Shaping a minibinder to a YchJ-like NTF2-like domain

The chemical problem at this site is that aromatic and aliphatic side chains, which favor burial, lie among charged and polar groups, which need water or a partner. A binder has to cover the first kind without stranding the second. The target is a bacterial YchJ-like middle NTF2-like domain-containing protein, and the binder has 63 residues, forming two helices joined by a loop.

Target sequence: MDLCPCGSNLDYGSCCRPVIKGEKPAATAEQLMRSRYSAYVKKEMPYILESLHPDHRSDYDENSSKAWAERAQWHGIKILSTVKGGIEDSEGQVEFAVSYTENGFRQEHHELSSFKKEKGAWFFTTGKTMPKPVSRAEPKTGRNDPCTCGSGKKYKKCCGQ

Starting binder sequence: VSEEIERMIREIEEMIEIVQREIHELRAEMWRGSEKNSRFLEFLLRIRERLQRELRRQRRRAQ

The two are predicted to dock like this:
């Protein structure tokens, strides 16, 4: 049994592979996100392009993406939350974290991604890098003090969130 | 181990952190399908590799 890289605990052939190979469309935004992660792990680069919304494909370079996928040691994806993106929706958001190591550097990519469903197919449109959950800085910086990042905002409204 | 070697180790670690933060940002853009900065990314990857080698060299000197 070849477990799906997406962490569903299903066999890859019954989880992400049919979606990646174009046998079935992703039914939800979450399924699309899981399938994009699995495609990086399995180096299915054509699917990475195909799952991007057409308006967001202009800068895609398959060789560069494949080289990255080959250099990375992928450690998994966690789906942290979703907003809409269900079977009956036409838009959705998925918050996720992907962990990987490249050249000995462990990376965690935390993103809130947006998706649209057009003509029965889900597409990834854009995303926003999310800060890691930060252990609360100890009380040296009060919640109402100017943020230590230099933003001019109060700590509680900037780095203290 | 000398204070000079320990200071060099800390400085190299700081440089690696700065380079790594920029690489992370560029990898996030690659994740989203953007390869606009691929030459700069490759340059940063080479810089990080050189810094890693120097860090290992200095750490051996500190033993």
């Amino acid at each position: 049994m070849d477990l799906c890289p997406c962490g569903s605990n299903l066999d890859y052939g019954s989880c992400c592979r049919p979606v990646i190979k174009g046998e079935k469309p992703a039914a939800t935004a979450e399924q699309l996100m899981r399938s994009r992660y699995s495609a990086y792990v399995k180096k299915e680069m054509p699917y990475i392009l195909e799952s991007l919304h057409p308006d967001h494909r202009s800068d895609y370079d398959e060789n560069s993406s494949k080289a990255w996928a080959e250099r990375a040691q992928w450690h998994g994806i966690k789906i942290l939350s979703t907003v809409k993106g269900g079977i009956e929706d036409s838009e959705g958001q998925v918050e996720f974290a992907v962990s990987y190591t490249e050249n000995g550097f462990r990376q965690e990519h935390h993103e809130l991604s947006s998706f649209k469903k057009e003509k029965g197919a889900w597409f990834f449109t854009t995303g926003k890098t999310m800060p890691k959950p930060v252990s609360r800085a100890e009380p040296k910086t009060g919640r109402n003090d100017p943020c230590t990042c230099g933003s001019g905002k109060k700590y509680k409204k900037c780095c203290g969130q | 181990v000398s204070e000079e070697i320990e200071r060099m180790i800390r400085e190299i670690e700081e440089m690696i952190e700065i380079v790594q933060r920029e690489i992370h940002e560029l990898r996030a853009e690659m994740w989203r399908g953007s390869e606009k900065n691929s030459r700069f990314l490759e340059f940063l990857l080479r810089i990080r590799e050189r810094l890693q080698r120097e860090l290992r060299r200095q750490r051996r000197r500190a033993q």

All structures and binding effects here are computed rather than measured, and they may be mistaken. Each variant is built on the running best and compared with it, and every swap is in the binder.

For the R27P variant, we'd expect weaker binding than the starting design's. R27, in the first helix, lies against the target's W68 and forms a salt bridge with its E102, despite the nearby positive charge of target R71. With proline, no reliable pose emerges. Proline lacks a backbone NH, so it probably distorts the helix as well as removing the salt bridge.

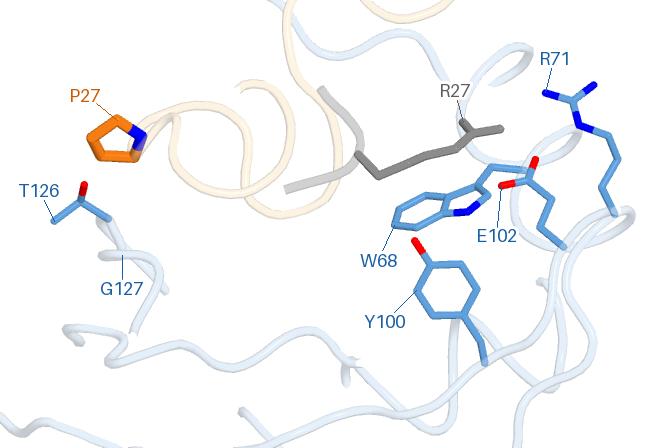
R27P laid onto the earlier design's pose near target W68, R71 and E102, with the old side chain gray, the new one orange and target residues blue. In every panel, a dashed line is a polar contact in that particular model; the text follows the consensus of the predictions, so the two can differ.

In terms of predicted binding, E13L is an improvement, and it becomes the running best. Neither side chain at this first-helix position keeps hold of the target, though binder Q52 gains a hydrogen bond to target N103. Leucine may stabilize the helix, but the local contacts don't explain the gain.

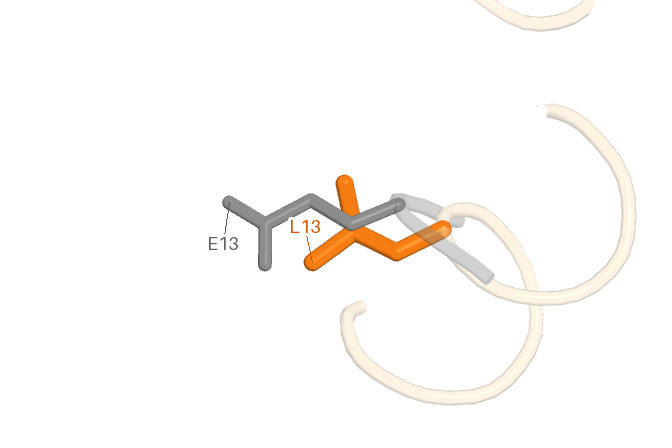
E13L, with no target residue close enough to draw.

With E35H, modelled affinity rises sharply, and the swap is carried forward. The loop glutamate lies against target D59, Y60 and D61 and hydrogen-bonds to S65. Histidine keeps the backbone-to-backbone bond with D59, rests against Y60, D61 and S65, and adds a hydrogen bond to the backbone of D61. I infer that this acidic loop prefers a mostly neutral ring that can donate a hydrogen bond to yet another carboxylate.

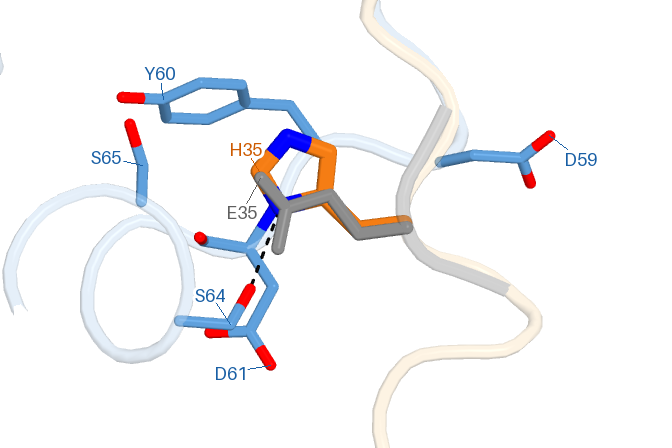
E35H with target D59, Y60, D61 and S65.

We'd expect the W31F variant to bind more weakly than the running best. Near the end of the first helix, W31 fills a pocket lined by target M33, Y37, Y40, W68, F96, V98, H109 and F124. Phenylalanine keeps the backbone hydrogen bond to target R36 but no longer reaches Y37, V98 or F124. The smaller ring apparently leaves the pocket underfilled.

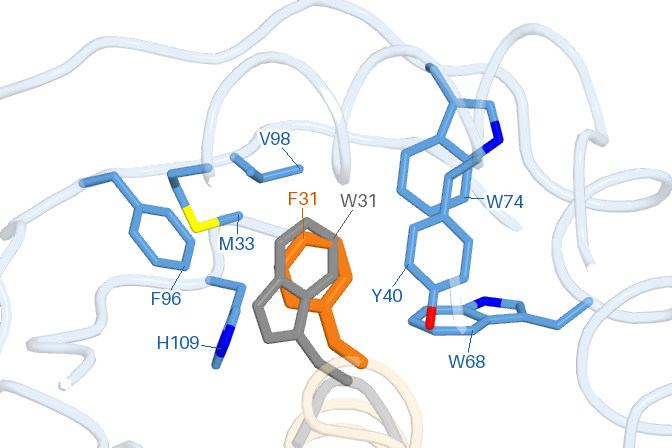
W31F with target M33, Y40, W68, F96, V98 and H109.

For predicted binding, H24N is a large step backward. H24, in the first helix, only grazes the target strand at Q107, E108 and H109, and asparagine just brushes Q107. Such light contacts hardly explain so large a loss, though asparagine's poor helix propensity may contribute.

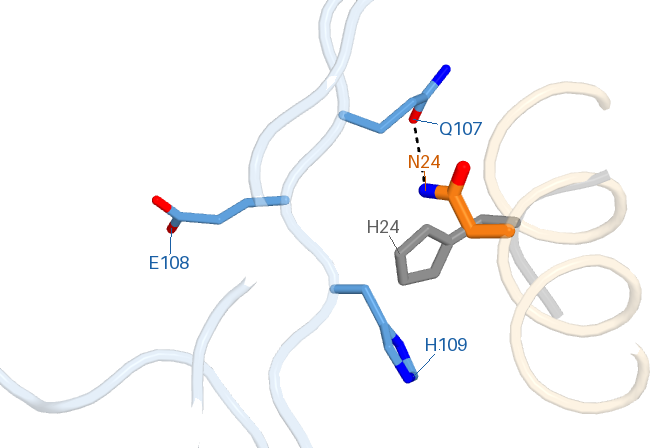
H24N with target Q107, E108 and H109.

With R27L, S38Q and Q52F together, computed affinity roughly matches the running best, which stays in place. L27 gives up the salt bridge but lies against target W68, E102 and Q107. In the second helix, Q38 turns a glancing contact with target S64 into a hydrogen bond, while F52 stays on target F105 but loses the bond to N103's backbone. Gains and losses may cancel, and I can't separate them.

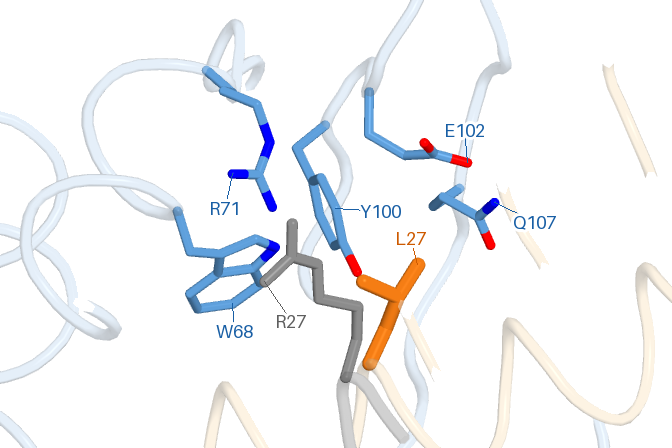
R27L with target W68, R71, E102 and Q107.

For the E17D variant, we'd expect binding on par with the running best's, so it is not adopted. Neither acid has a lasting target contact from this first-helix position, which probably explains why shortening it matters little.

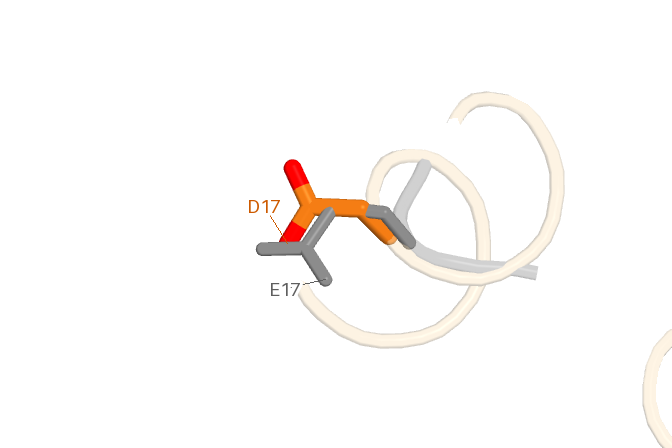
E17D, with no target residue near enough to show.

R32W is a major setback for predicted binding. At the end of the first helix, R32 lies along target F124 and G127, forms a salt bridge with E111 and hydrogen-bonds to T129. The tryptophan variant has no dependable pose. A rigid, neutral ring presumably cannot replace a flexible chain tipped with positive charge.

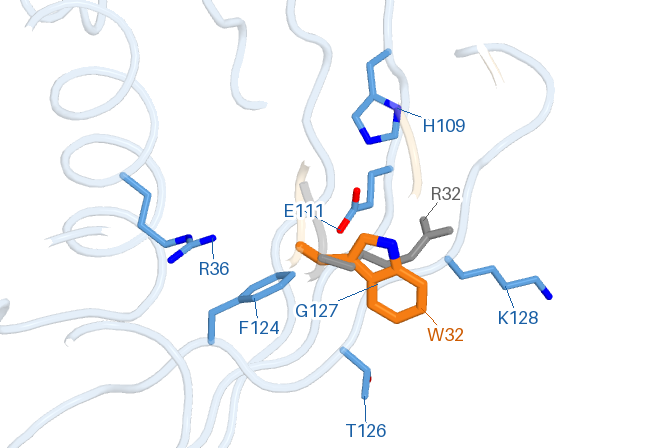
R32W with target E111, F124 and G127.

With R48W, modelled affinity falls. From the second helix, R48 rests on target F105 and hydrogen-bonds to the backbone of E102. Tryptophan loses both interactions and settles against N103, while binder Q20 trades target Q107 for N103. The bulky ring seems to disturb this edge of the interface.

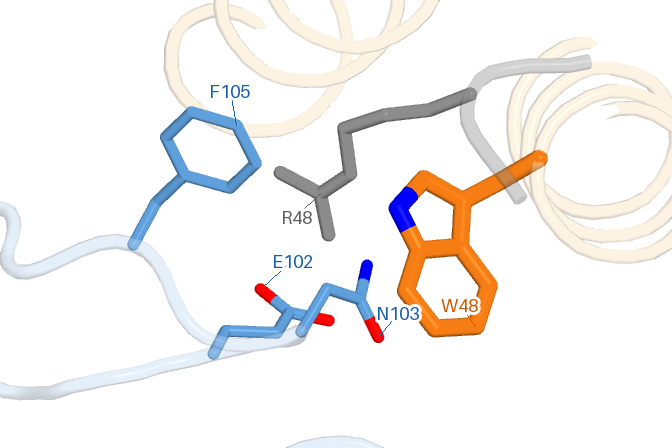
R48W with target E102, N103 and F105.

We'd expect weaker binding from the L45Y variant than from the running best. L45, in the second helix, only skims target R71 and E102. Tyrosine presses against E102 and hydrogen-bonds to it, but binder R48 loses its bond to that residue's backbone. The new bond may not repay the cost of accommodating the ring and desolvating a carboxylate.

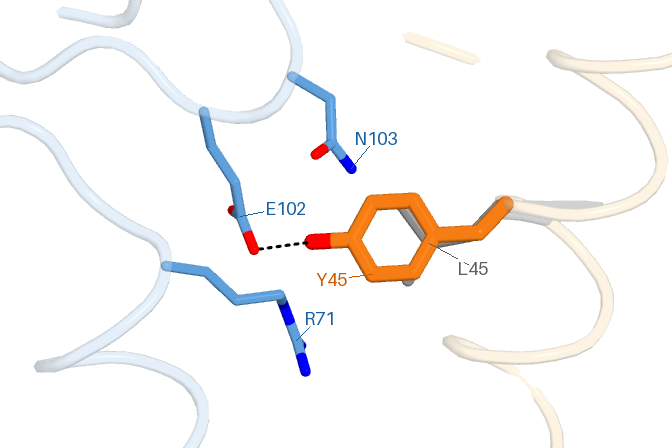
L45Y, with the old binder laid onto the new pose, near target R71, E102 and N103.

In predicted binding, R48L is neither a gain nor a loss, and arginine stays. Leucine cannot hydrogen-bond to the backbone of target E102, but it touches N103 and, unlike tryptophan, remains on F105. This suggests that covering F105 matters more here than positive charge.

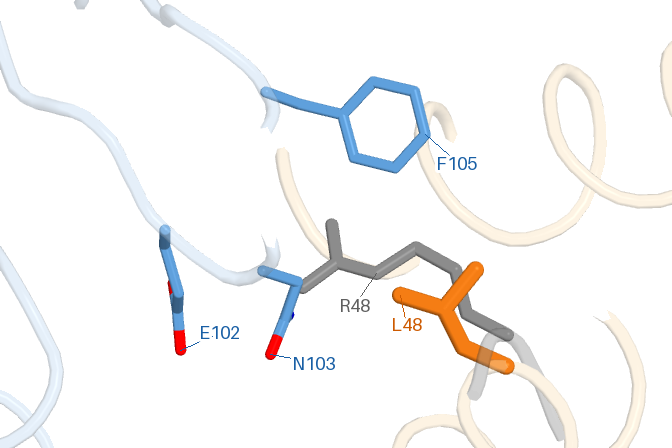
R48L with target E102, N103 and F105.

With K36R, L45R and R48I combined, computed affinity drops steeply. In the binder's loop, R36 forms a salt bridge with target D59, which lysine hardly reaches. However, R45 brings positive charge up against target R71, and I48 touches N103 while leaving F105 and the E102 backbone. Repulsion and lost packing are both plausible causes, though neither is isolated.

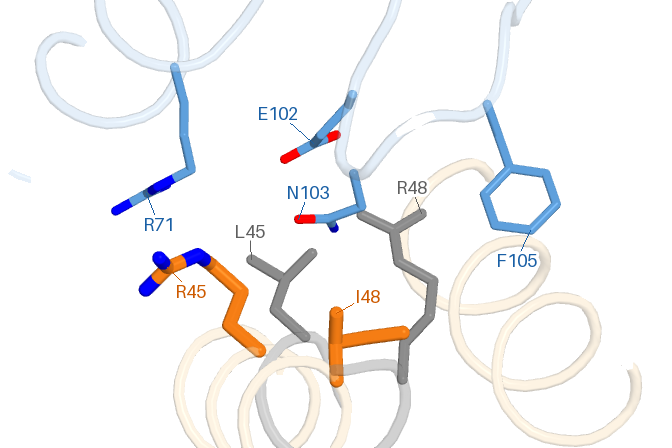
R48I and L45R with target R71, E102, N103 and F105.

For the S34D variant, we'd expect about the same binding as the running best's, which is retained. The loop serine makes only faint contact with target D59. Aspartate puts a like charge beside it, and binder H35 loses its backbone bond to D59. The contacts don't explain why this costs so little.

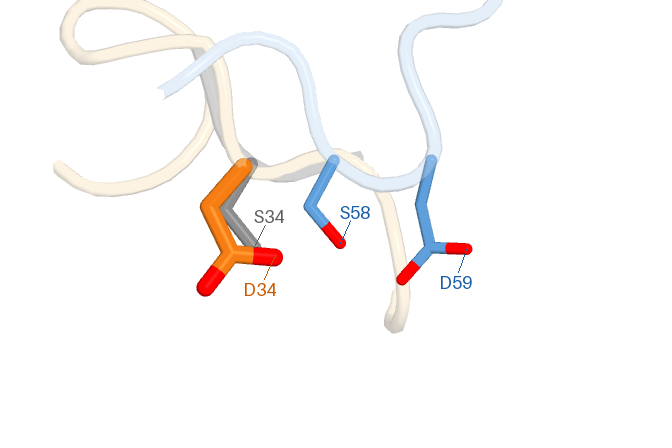
S34D with target S58 and D59.

A28N leaves predicted binding far behind the running best's. A28, in the first helix, sits lightly by target H109 and T129. Asparagine presses on H109 and hydrogen-bonds to it, but binder R32 loses its salt bridge with target E111, and binder W31 loses touch with target F124. The larger side chain probably nudges these neighbors out of place.

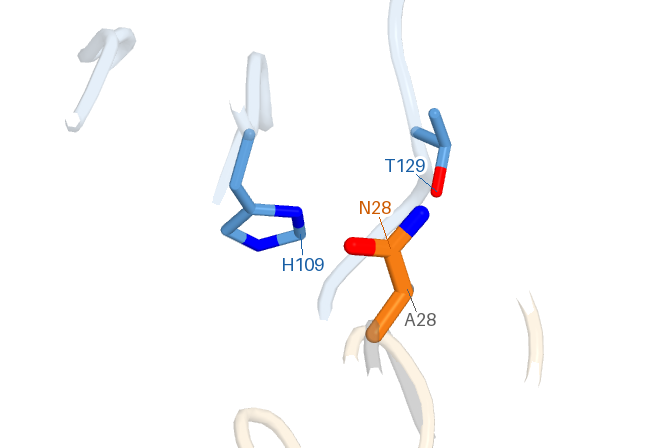
A28N with target H109 and T129.

With R32D, modelled affinity is greatly reduced. Aspartate still touches target F124 and G127, but it loses the hydrogen bond to T129 and faces E111 with a like charge instead of a salt bridge. Together with the tryptophan result, this points to a need for a long, positive side chain.

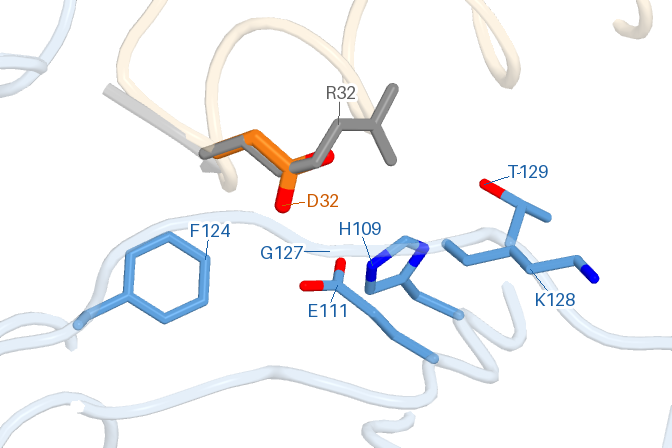
R32D with target E111, F124, G127 and T129.

For the variant combining M30E, E42R and R48N, we'd expect much weaker binding than the running best's. In the first helix, M30 lies on target S64 and W68, whereas glutamate keeps only W68 and approaches the negative E102. In the second, E42 pairs with target R71, whereas arginine bridges to E102 but has R71's like charge nearby. N48 makes no persistent contact, and the whole pose shifts. Any of these swaps could contribute.

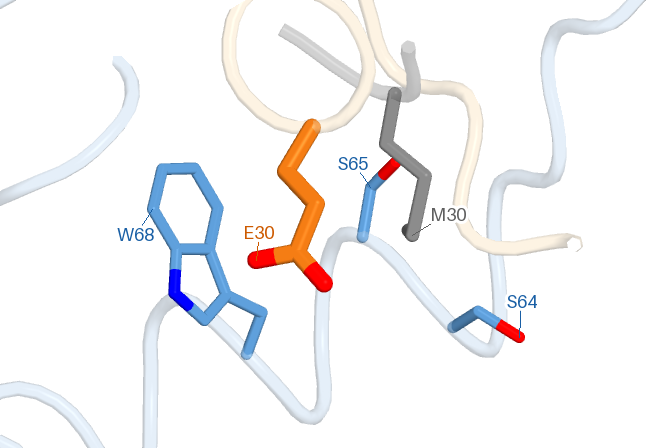
M30E with target S64, S65 and W68.

In terms of predicted binding, R27A is a step backward. Alanine still touches target W68 but cannot bridge to E102, and binder E42 loses its salt bridge with target R71. Since alanine suits a helix, missing reach is the likelier problem. Leucine's tolerance in the earlier combination hints that packing can partly replace the charge.

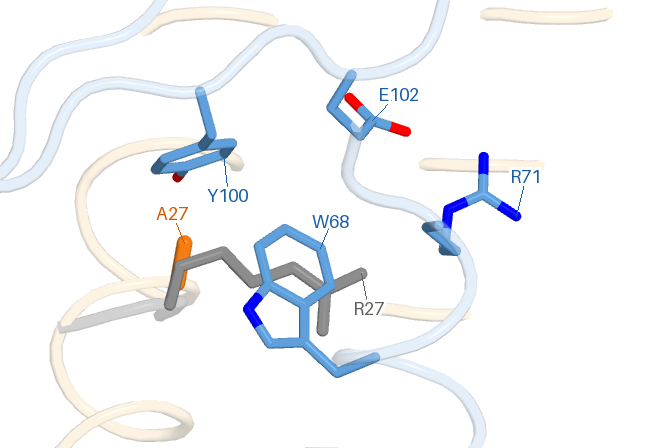
R27A with target W68, R71 and E102.

With L45V, computed affinity falls substantially. Valine keeps a faint contact with target R71 and loses the one with E102, while binder R48 trades its bond to E102's backbone for a salt bridge. These changes don't account for the size of the drop. Valine's beta-branching may unsettle the second helix.

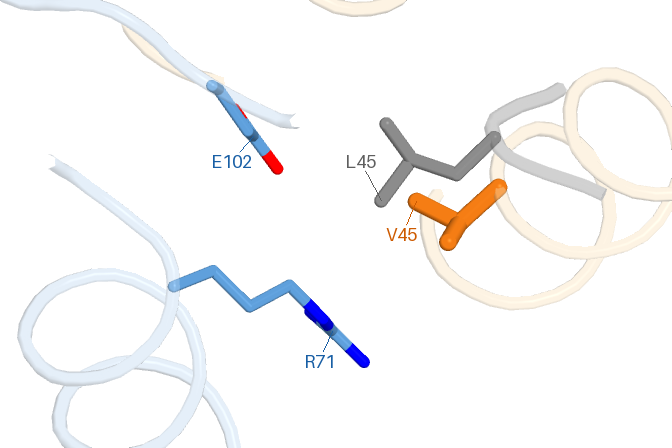
L45V with target R71 and E102.

For the variant combining S34D, K36R and R48Q, we'd expect stronger binding, and it becomes the running best. D34 again sits near the like charge of target D59, but binder R36 now lies against D59 and forms a salt bridge with it. Q48 stays on target F105 and hydrogen-bonds to N103 in place of the E102 backbone. Elsewhere, binder H24 and S38 gain hydrogen bonds to target Q107 and S64, respectively. S34D alone makes little difference and K36R also appears in a losing combination, so no single swap can take the credit.

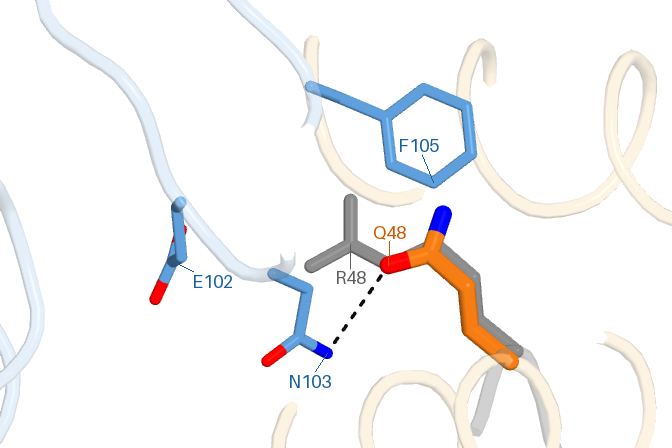
R48Q with target E102, N103 and F105.

This design is the best overall, carrying E13L, S34D, E35H, K36R and R48Q. Its interface is modelled with confidence, and it is predicted to bind far better than the starting design.

Final binder sequence: VSEEIERMIREILEMIEIVQREIHELRAEMWRGDHRNSRFLEFLLRIQERLQRELRRQRRRAQ

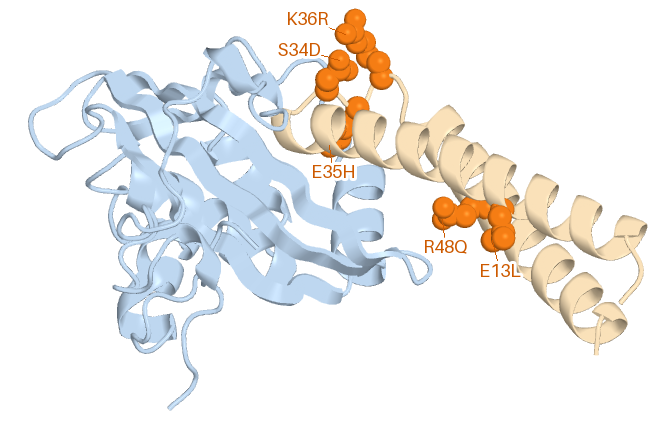
The whole final complex, with the target pale blue, the binder pale orange and side chains that differ from the start as orange spheres.

The predictions favor a binder anchored by tryptophan at 31, filling the target's aromatic pocket, and arginine at 32, pairing with target E111. Around that anchor they favor a small residue at 28, histidine at 24, and a long side chain at 27 that reaches target W68 and E102. Binder M30 on target W68 and binder E42 opposite target R71 look worth keeping, though they are changed only in combination.

Against the target's acidic loop, the models prefer histidine to glutamate at binder position 35, with arginine at 36 a plausible partner for target D59. Target F105 is covered by binder I16, Q20 and Q52 along with position 48, where arginine, leucine and glutamine all maintain the contact. Leucine is favored at 45 and 13, even though 45 makes only modest contact and 13 has no steady contact.

The predictions argue against proline at 27, a smaller ring at 31, an acid or bulky aromatic at 32, valine at 45 and side chains at 48 that abandon target F105. They also argue against chasing an extra hydrogen bond, as at 28 or 45, when making room for it disturbs the interactions next door.